The target is a DJ-1/PfpI family protein from Pseudomonadota.

Target sequence: MKIQMLVYPGMTLLDLVGPLQTWARWPDGELQFVWKTPGPVPTDAGLSVVATTTFADAWPDPDILFAPGGLDGTFALITDNETIDFLASRGERAAWVTSVCTGAHLLGAAGLLKGYRAATHWYLLDELALFGATPSAERYVIDRNRATGGGVTAGIDFGLALAAEILGEPHARAVQLGMQYSPQPPFQSGTPAEAQPQTVTQVRERFQSNGRDQMLATALTRAAARLSA

Starting binder sequence: SSKYFEEVLEEESGSSSSSAIAYFKNYRAFLKFLIKATKKFKKEKGDNNTPDEFIDYLKQYAKDLLDKGDGDWLKKEN

Co-folded model of the target and the binder:
């Protein structure tokens, strides 16, 4: 089982390691952490991961292609032709085309979500439609061979769901038990519908800060224009 | 970085609608317009277009909305 995971500067670490932890102990599993250059790749959490494989050396036909999300790092990358072309070429041949969070926007920019239902982080859900996807507020979506997790922690739920699709539910249940994945969050504030309006406003303002809305408008306009060509 | 939006629109600049963002009260309003305009473009023009054709369509559609005085997306006054 060939699992190919994109890593890139500024990605959200948990978007990667959530699904990774649900797949890491698969029998006959092989992992590639792919970037432009090998070595340390800084994440948004103050910890670097190690890219093990370059785009040039990456498997042409992985069983799973996976893209993590983020904010500044993701939307700087969405107009980077080298990375988007890599995703497009591998997604054409991958058995499963997958993402968590705004990694779905990278897949979308690569043309891989056209005509598919897809999930992403709640903050940028509607913008997924720019790439011909049908945005879904579900925690994860499996539509044919596209499997997309929602925001950040949804990557664990998504990882278990995909494990069940590929290796069967008995395997996925054993993985879940081994991870002790039985969450009991201390409060109900994980979506805008659950959170207090004051909290939603505060979080939206933080996401919009430091010129981020302008960066998003620019990046998404260019990605949409490129895809329309 | 923060120039991507302006660079795309500046490259298509020179017409009366050279900056679509100037017609919107904020970037969130522009993003809502972009989603709607992209859906409309795909329905009307299909596939096999150029980035320039897409940008030109955005500029014209924003101008049409401004001329009609339509939508909460438009900058009304400074």
């Amino acid at each position: 089982m060939k699992i190919q995971m994109l890593v890139y500067p500024g990605m959200t670490l948990l978007d990667l390691v959530g699904p990774l932890q649900t797949w890491a102990r698969w029998p006959d599993g092989e992992l590639q952490f792919v970037w432009k250059t090998p070595g340390p790749v800084p994440t948004d959490a103050g910890l670097s991961v190690v890219a093990t494989t370059t785009f040039a050396d990456a498997w042409p036909d992985p069983d799973i292609l996976f893209a993590p999300g983020g904010l500044d790092g993701t939307f700087a990358l969405i107009t980077d032709n080298e990375t988007i072309d890599f995703l497009a070429s591998r997604g054409e041949r991958a058995a499963w085309v997958t993402s968590v969070c705004t990694g779905a926007h990278l897949l979308g920019a690569a043309g891989l979500l056209k005509g598919y239902r897809a999930a992403t982080h709640w903050y940028l859900l509607d913008e997924l439609a720019l790439f011909g996807a049908t945005p879904s507020a579900e925690r994860y979506v499996i539509d044919r061979n596209r499997a997309t997790g929602g925001g950040v922690t949804a990557g664990i739920d998504f990882g278990l769901a995909l494990a069940a699709e590929i290796l069967g539910e008995p395997h996925a249940r054993a993985v879940q038990l081994g991870m002790q994945y039985s969450p009991q969050p201390p409060f109900q504030s994980g979506t805008p519908a659950e959170a207090q309006p004051q909290t939603v406003t505060q979080v939206r303002e933080r996401f919009q800060s430091n010129g981020r809305d302008q960066m998003l408008a620019t990046a998404l306009t260019r990605a949409a224009a490129r895809l329309s060509a | 970085s923060s120039k991507y939006f302006e660079e795309v629109l500046e490259e298509e600049s020179g017409s009366s609608s050279s900056s679509a963002i100037a017609y919107f009260k904020n970037y969130r309003a522009f993003l809502k317009f972009l989603i709607k305009a992209t859906k409309k473009f795909k329905k009307e023009k299909g596939d096999n277009n150029t980035p320039d054709e897409f940008i030109d369509y955005l500029k014209q559609y924003a101008k049409d909305l401004l001329d009609k005085g339509d939508g909460d997306w438009l900058k009304k006054e400074n």

All structures and binding outcomes here are computed predictions, not experimental observations.

Y4D/Y27Q/R28V would impair recognition of the target. True? True, predicted recognition falls sharply. On the binder's first helix, Y27 lies against target D213, Q214 and A217, and R28 forms a salt bridge with target E127. Binder Y4, in a loop, only grazes target R222. The changed binder cannot be placed reliably. Losing the helix's aromatic ring and positive charge may be responsible, but no change is tested alone.

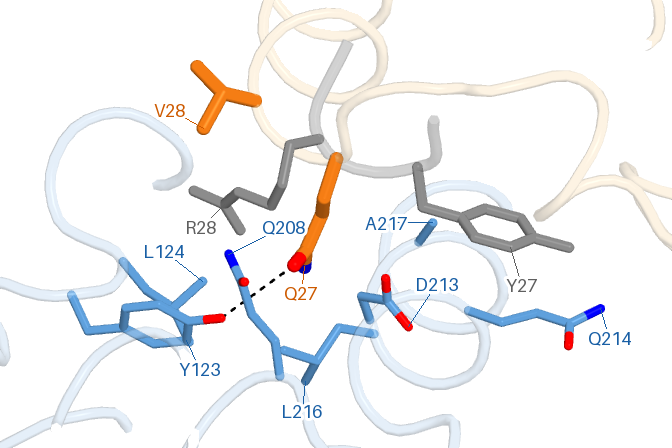
Y27Q/R28V near target Y123, D213, Q214 and A217, with old side chains gray, new ones orange and target residues blue. These views use one predicted model apiece and draw its polar contacts as dashes; some don't hold up in repeat predictions, and the text doesn't count them.

What does P51K do to the interaction? It greatly loosens the modelled interaction. P51, in the binder's second helix, rests on target A225 and A229, and with lysine no dependable binding arrangement emerges. These small nonpolar residues probably suit a compact ring better than a long, charged chain.

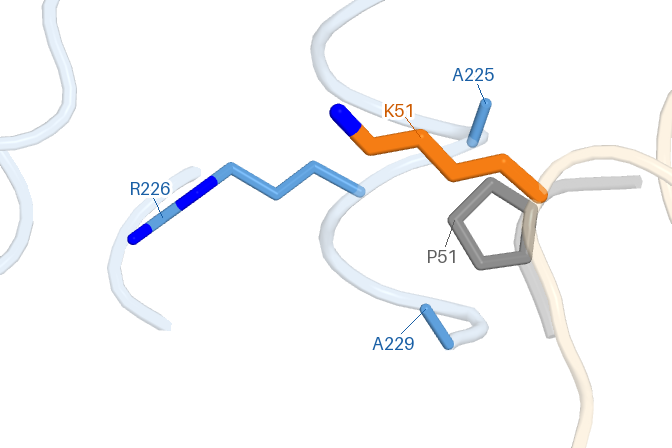
P51K beside target A225, R226 and A229.

What's the likely effect of E7F? A predicted gain in binding. E7, on the binder's strand, makes no lasting contact, whereas F7 covers target A217 and T221. Binder F5 also gains contact with target D213 and Q214. The new ring plausibly buries the alanine and threonine methyl groups, a job for which glutamate is ill suited. This becomes the working design.

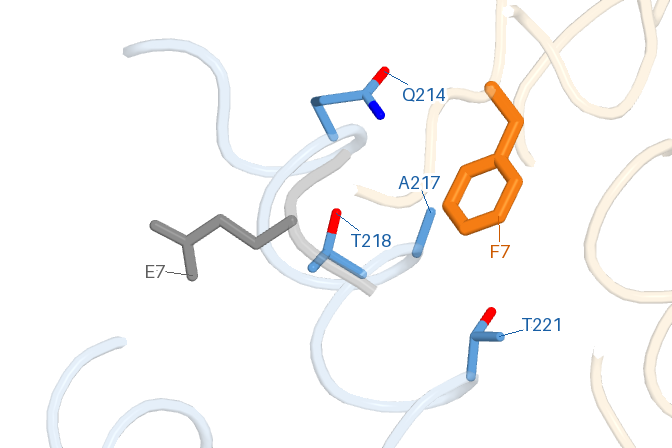
E7F near target A217 and T221, with the old binder laid onto the new pose.

Is there any binding benefit from F5Y/L9A/L34V? None; it is a major predicted liability, leaving no credible complex. In the working design, F5 meets target D213, Q214 and A217, loop residue L9 skims target T218, T221 and R222, and first-helix L34 nestles against target L130, L220 and T221. Valine may be too short for that patch, or tyrosine's hydroxyl may fit poorly, but the effects cannot be separated.

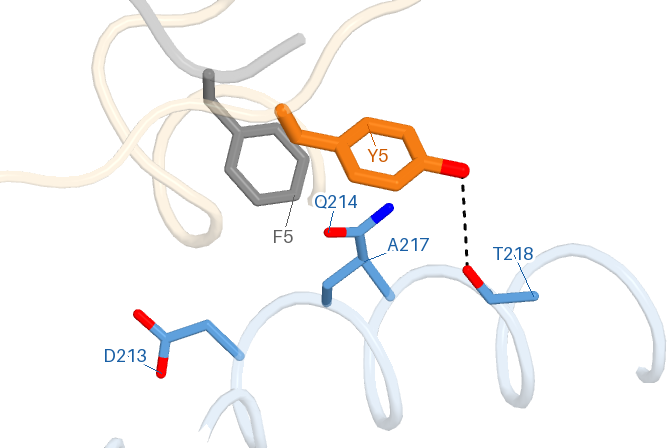
F5Y beside target D213, Q214, A217 and T218.

S15D would impair recognition. True? Not true; predicted recognition stays steady. Neither serine nor aspartate in this binder loop keeps contact with the target, so the added charge presumably has little to act on. The change is not kept.

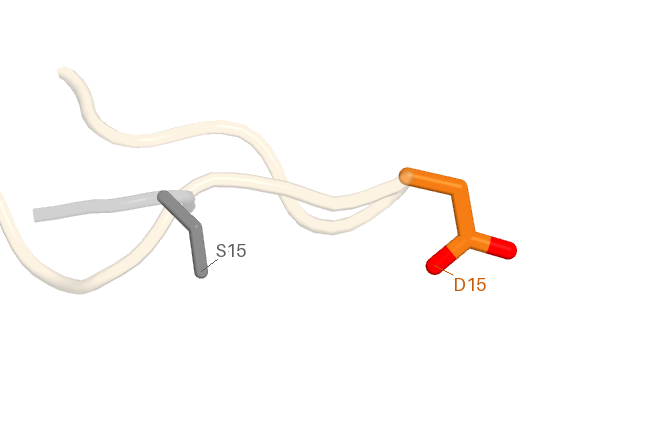
S15D, with the old binder laid onto the new pose and no target residue close enough to draw.

What does F7D/E10S/K39P do to the interaction? It loosens it severely in the prediction. Binder position 7 lets go of target A217 and T221, and faint contacts from loop E10 to target R222 and from helical K39 to target A129 vanish. The binder shifts: F5 loses its hold, while Y27 gains target Q214 and I35 gains target D126 and E127. Replacing a ring with a charge may release the strand, and proline may distort the first helix.

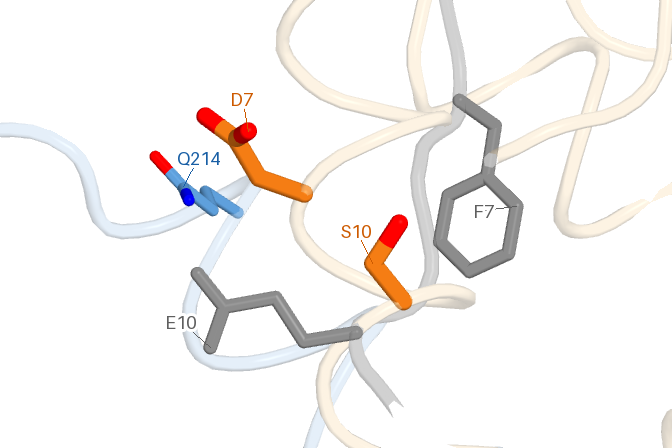
F7D/E10S with target Q214, the old binder laid onto the new pose.

What's the likely effect of F7Y/Y27H/F41N? A large loss in predicted binding. Beforehand, binder F7 covers target A217 and T221, and F41, on the first helix, touches target S228. Binder Y27 hydrogen-bonds to target E127 while leaning on D213, L216 and A217. Afterwards the binder's placement is uncertain. Making these aromatic sites smaller or more polar together probably costs too much packing.

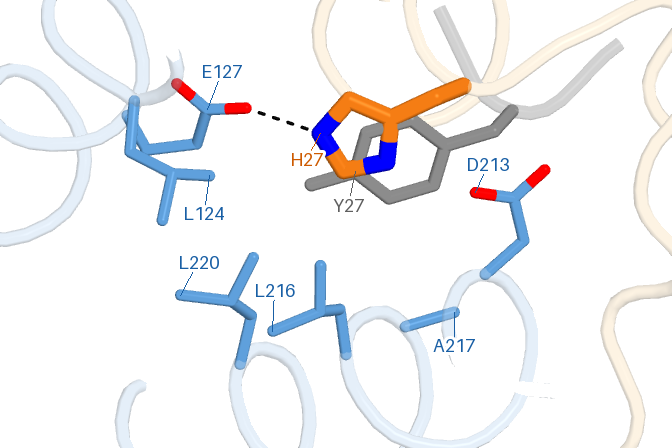
Y27H among target E127, D213, L216 and A217.

Does E6R bring any binding benefit? No benefit and no harm are predicted. Either side chain at this binder strand position only brushes target Q214, which may be why reversing the charge matters little. The working design stays as it is.

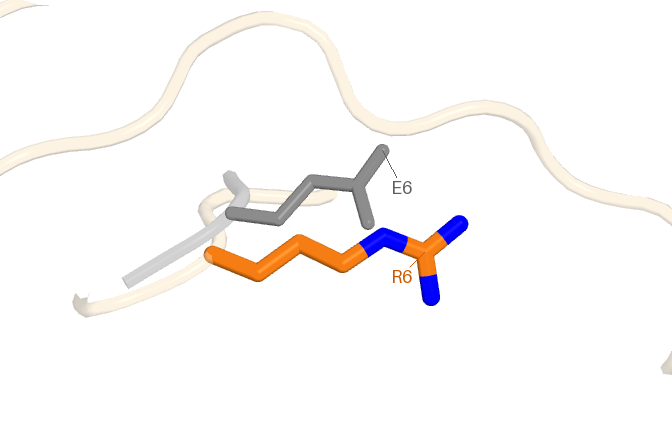
E6R, with no target residue near enough to draw.

E6N would weaken recognition. True? Not true; computed recognition is about the same. Asparagine, like glutamate and arginine, makes only glancing contact with target Q214, suggesting that this binder position has little charge preference here. The change is set aside.

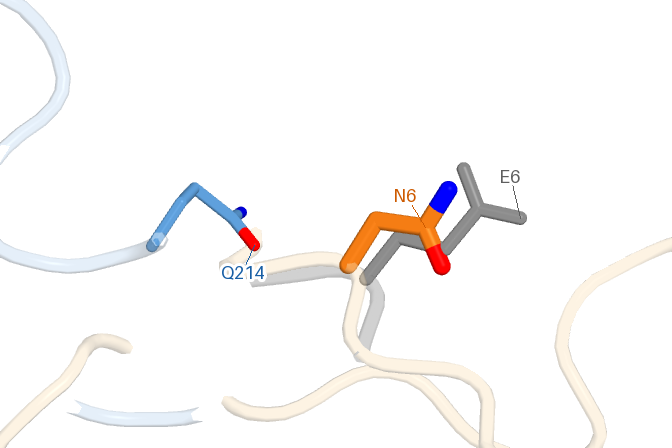
E6N beside target Q214.

What does F7N/V8T/E11K do to the interaction? Nothing notable; the modelled interaction holds. Binder N7 gives up the ring's contacts, but its strand neighbor T8 hydrogen-bonds to target Q214 and rests on A217, where valine hardly reached the target. Binder loop position 11 stays free, while E12 gains a salt bridge with target R222. These additions may offset the lost ring. None of the changes is carried forward.

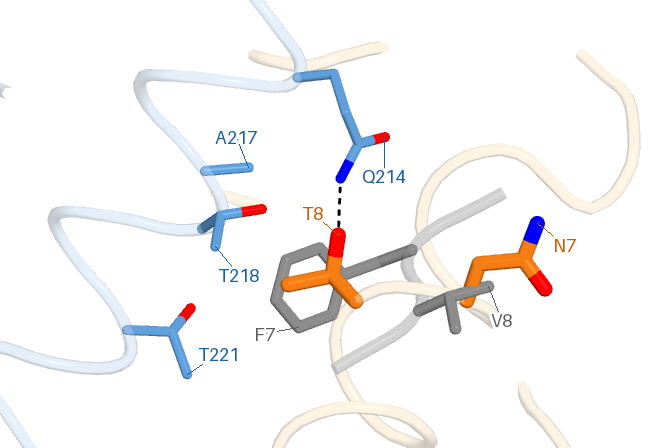
F7N/V8T near target Q214, A217, T218 and T221.

What's the likely effect of F5M/L9F/L34G? A steep predicted loss, with no trustworthy bound structure. Methionine removes the binder ring lying on target D213, Q214 and A217, while binder L9 had only marginal contacts. Glycine deletes the side chain that meets target L130, L220 and T221 and tends to destabilize helices, making L34G a plausible but unproven cause.

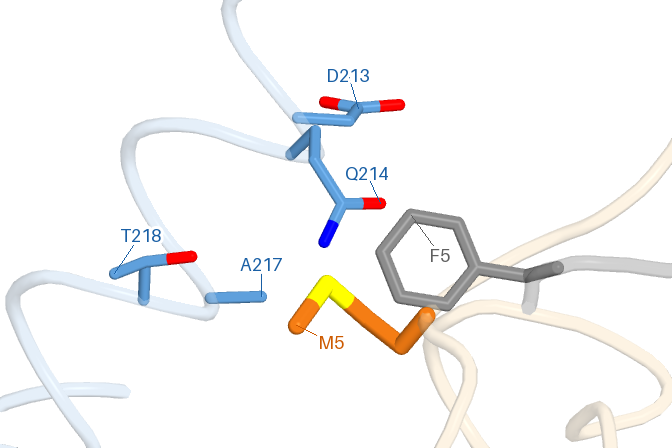
F5M near target D213, Q214 and A217, with the variant laid onto the earlier design's pose.

Any binding benefit from R28E/T38V/N49S? The prediction shows neither benefit nor harm. Binder R28 bonds to the target's Y123 backbone and pairs with E127, whereas E28 merely grazes target Q208. Binder V38, in the first helix, touches target L130 more lightly than threonine, loop position 49 stays peripheral, and F54 loses target A224. Removing arginine's repulsion with target R204 may compensate. The working design is unchanged.

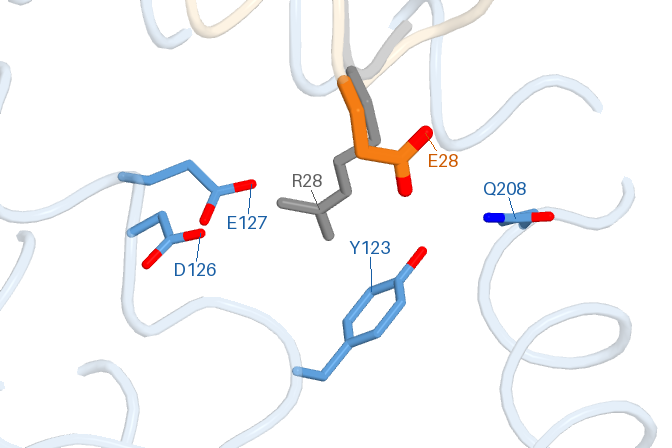
R28E with target Y123, D126, E127 and Q208.

Y27F/L34E/F41S would impair recognition. True? True, predicted recognition is far poorer, and the binder finds no convincing position. The changes remove Y27's hydroxyl, a likely hydrogen-bond partner for target E127, and the ring that meets target S228. They also put a charge where binder L34 meets target L130, L220 and T221. Burying glutamate among leucines is probably costly, though all three changes may contribute.

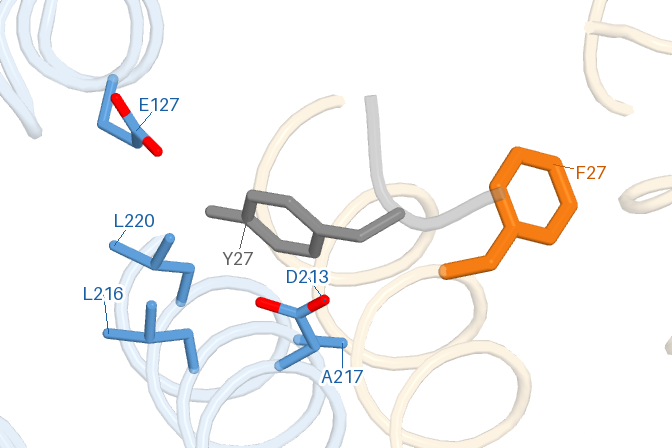
Y27F near target E127, D213, L216 and A217, with the variant laid onto the earlier design's pose.

What does L9E/N49Y/F54M do to the interaction? Very little; predicted binding holds. Binder E9 is out of contact, Y49 gains a hydrogen bond to the target's L227 backbone, and second-helix M54 keeps target A224 and A225 but loses S228. Binder K42 gains bonds to the target backbone at A224 and L227, while binder F41 and P51 lose some packing. The exchanges appear to balance, and the changes are not adopted.

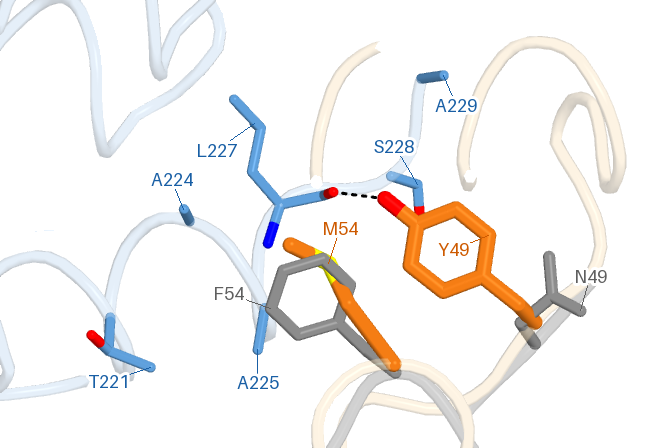
N49Y/F54M near target A224, A225, L227 and S228.

What's the likely effect of L9F/F33S/L58A? An improvement in predicted binding. Binder L9 and second-helix L58 only skimmed the target around T221, first-helix F33 had no stable contact, and none of the replacements has any. The backbone of binder E6 gains a hydrogen bond to target Q214, and binder K42 no longer sits near the like-charged target K114, although binder L34 loses target L220. The benefit may be indirect, since contacts at the changed sites do not explain it. This becomes the working design.

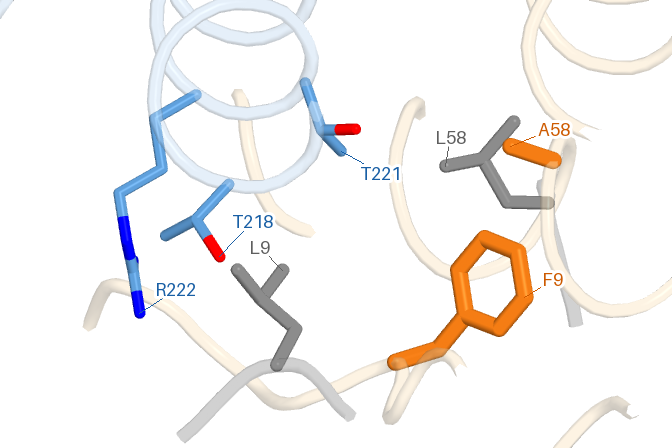
L9F/L58A with target T218, T221 and R222.

Is there any binding benefit from E6R/E11K/T38V? Yes, a predicted benefit. Binder R6 retains the backbone bond to target Q214, K11 remains free, and V38, like threonine before it, brushes target L130, A224 and S228. Target R226 gains a salt bridge with binder E12 and contact with binder P51, perhaps outweighing packing lost by binder Y27 and F54. Each change appeared earlier in a neutral design, so the combination or the new background may matter. All three are kept.

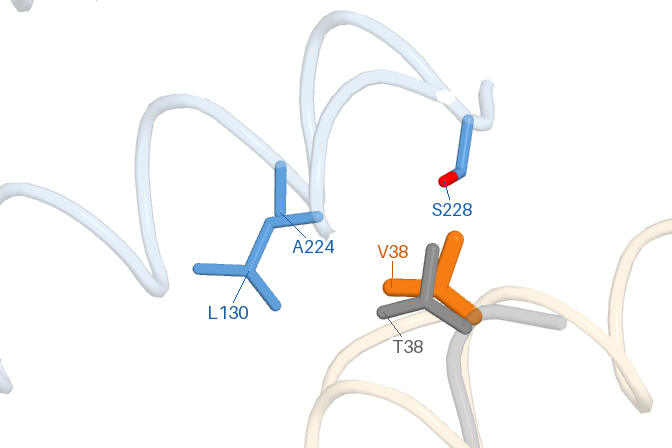
T38V beside target L130, A224 and S228.

The best design overall carries E6R/E7F/L9F/E11K/F33S/T38V/L58A and is predicted to bind far better than the start.

Final binder sequence: SSKYFRFVFEKESGSSSSSAIAYFKNYRAFLKSLIKAVKKFKKEKGDNNTPDEFIDYAKQYAKDLLDKGDGDWLKKEN

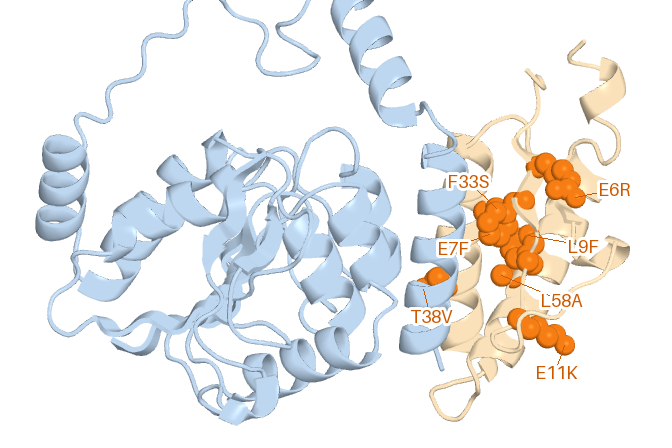
The whole final complex, target pale blue and binder pale orange, with side chains that differ from the start as orange spheres.

The predictions favor a binder that covers the target's alanine-rich helix with bulky, largely nonpolar side chains. Binder F5, F7, Y27 and F30 surround target A217, although F7 can be spared in a design with new contacts from T8 and E12. Aliphatic binder L31, L34 and I35 cover target L130. Compact P51, with binder F54 and I55, meets target A225, and binder F41 meets target S228. At the edge, acidic binder E12 suits target R222 and R226, while binder R28's salt bridge with target E127 appears dispensable. Binder positions 6, 11 and 15 tolerate charge changes.

The predictions disfavor lysine at binder position 51 and, on the evidence of combined changes only, shrinking or charging L34, replacing F5 or Y27, or pairing aspartate at position 7 with proline in the first helix.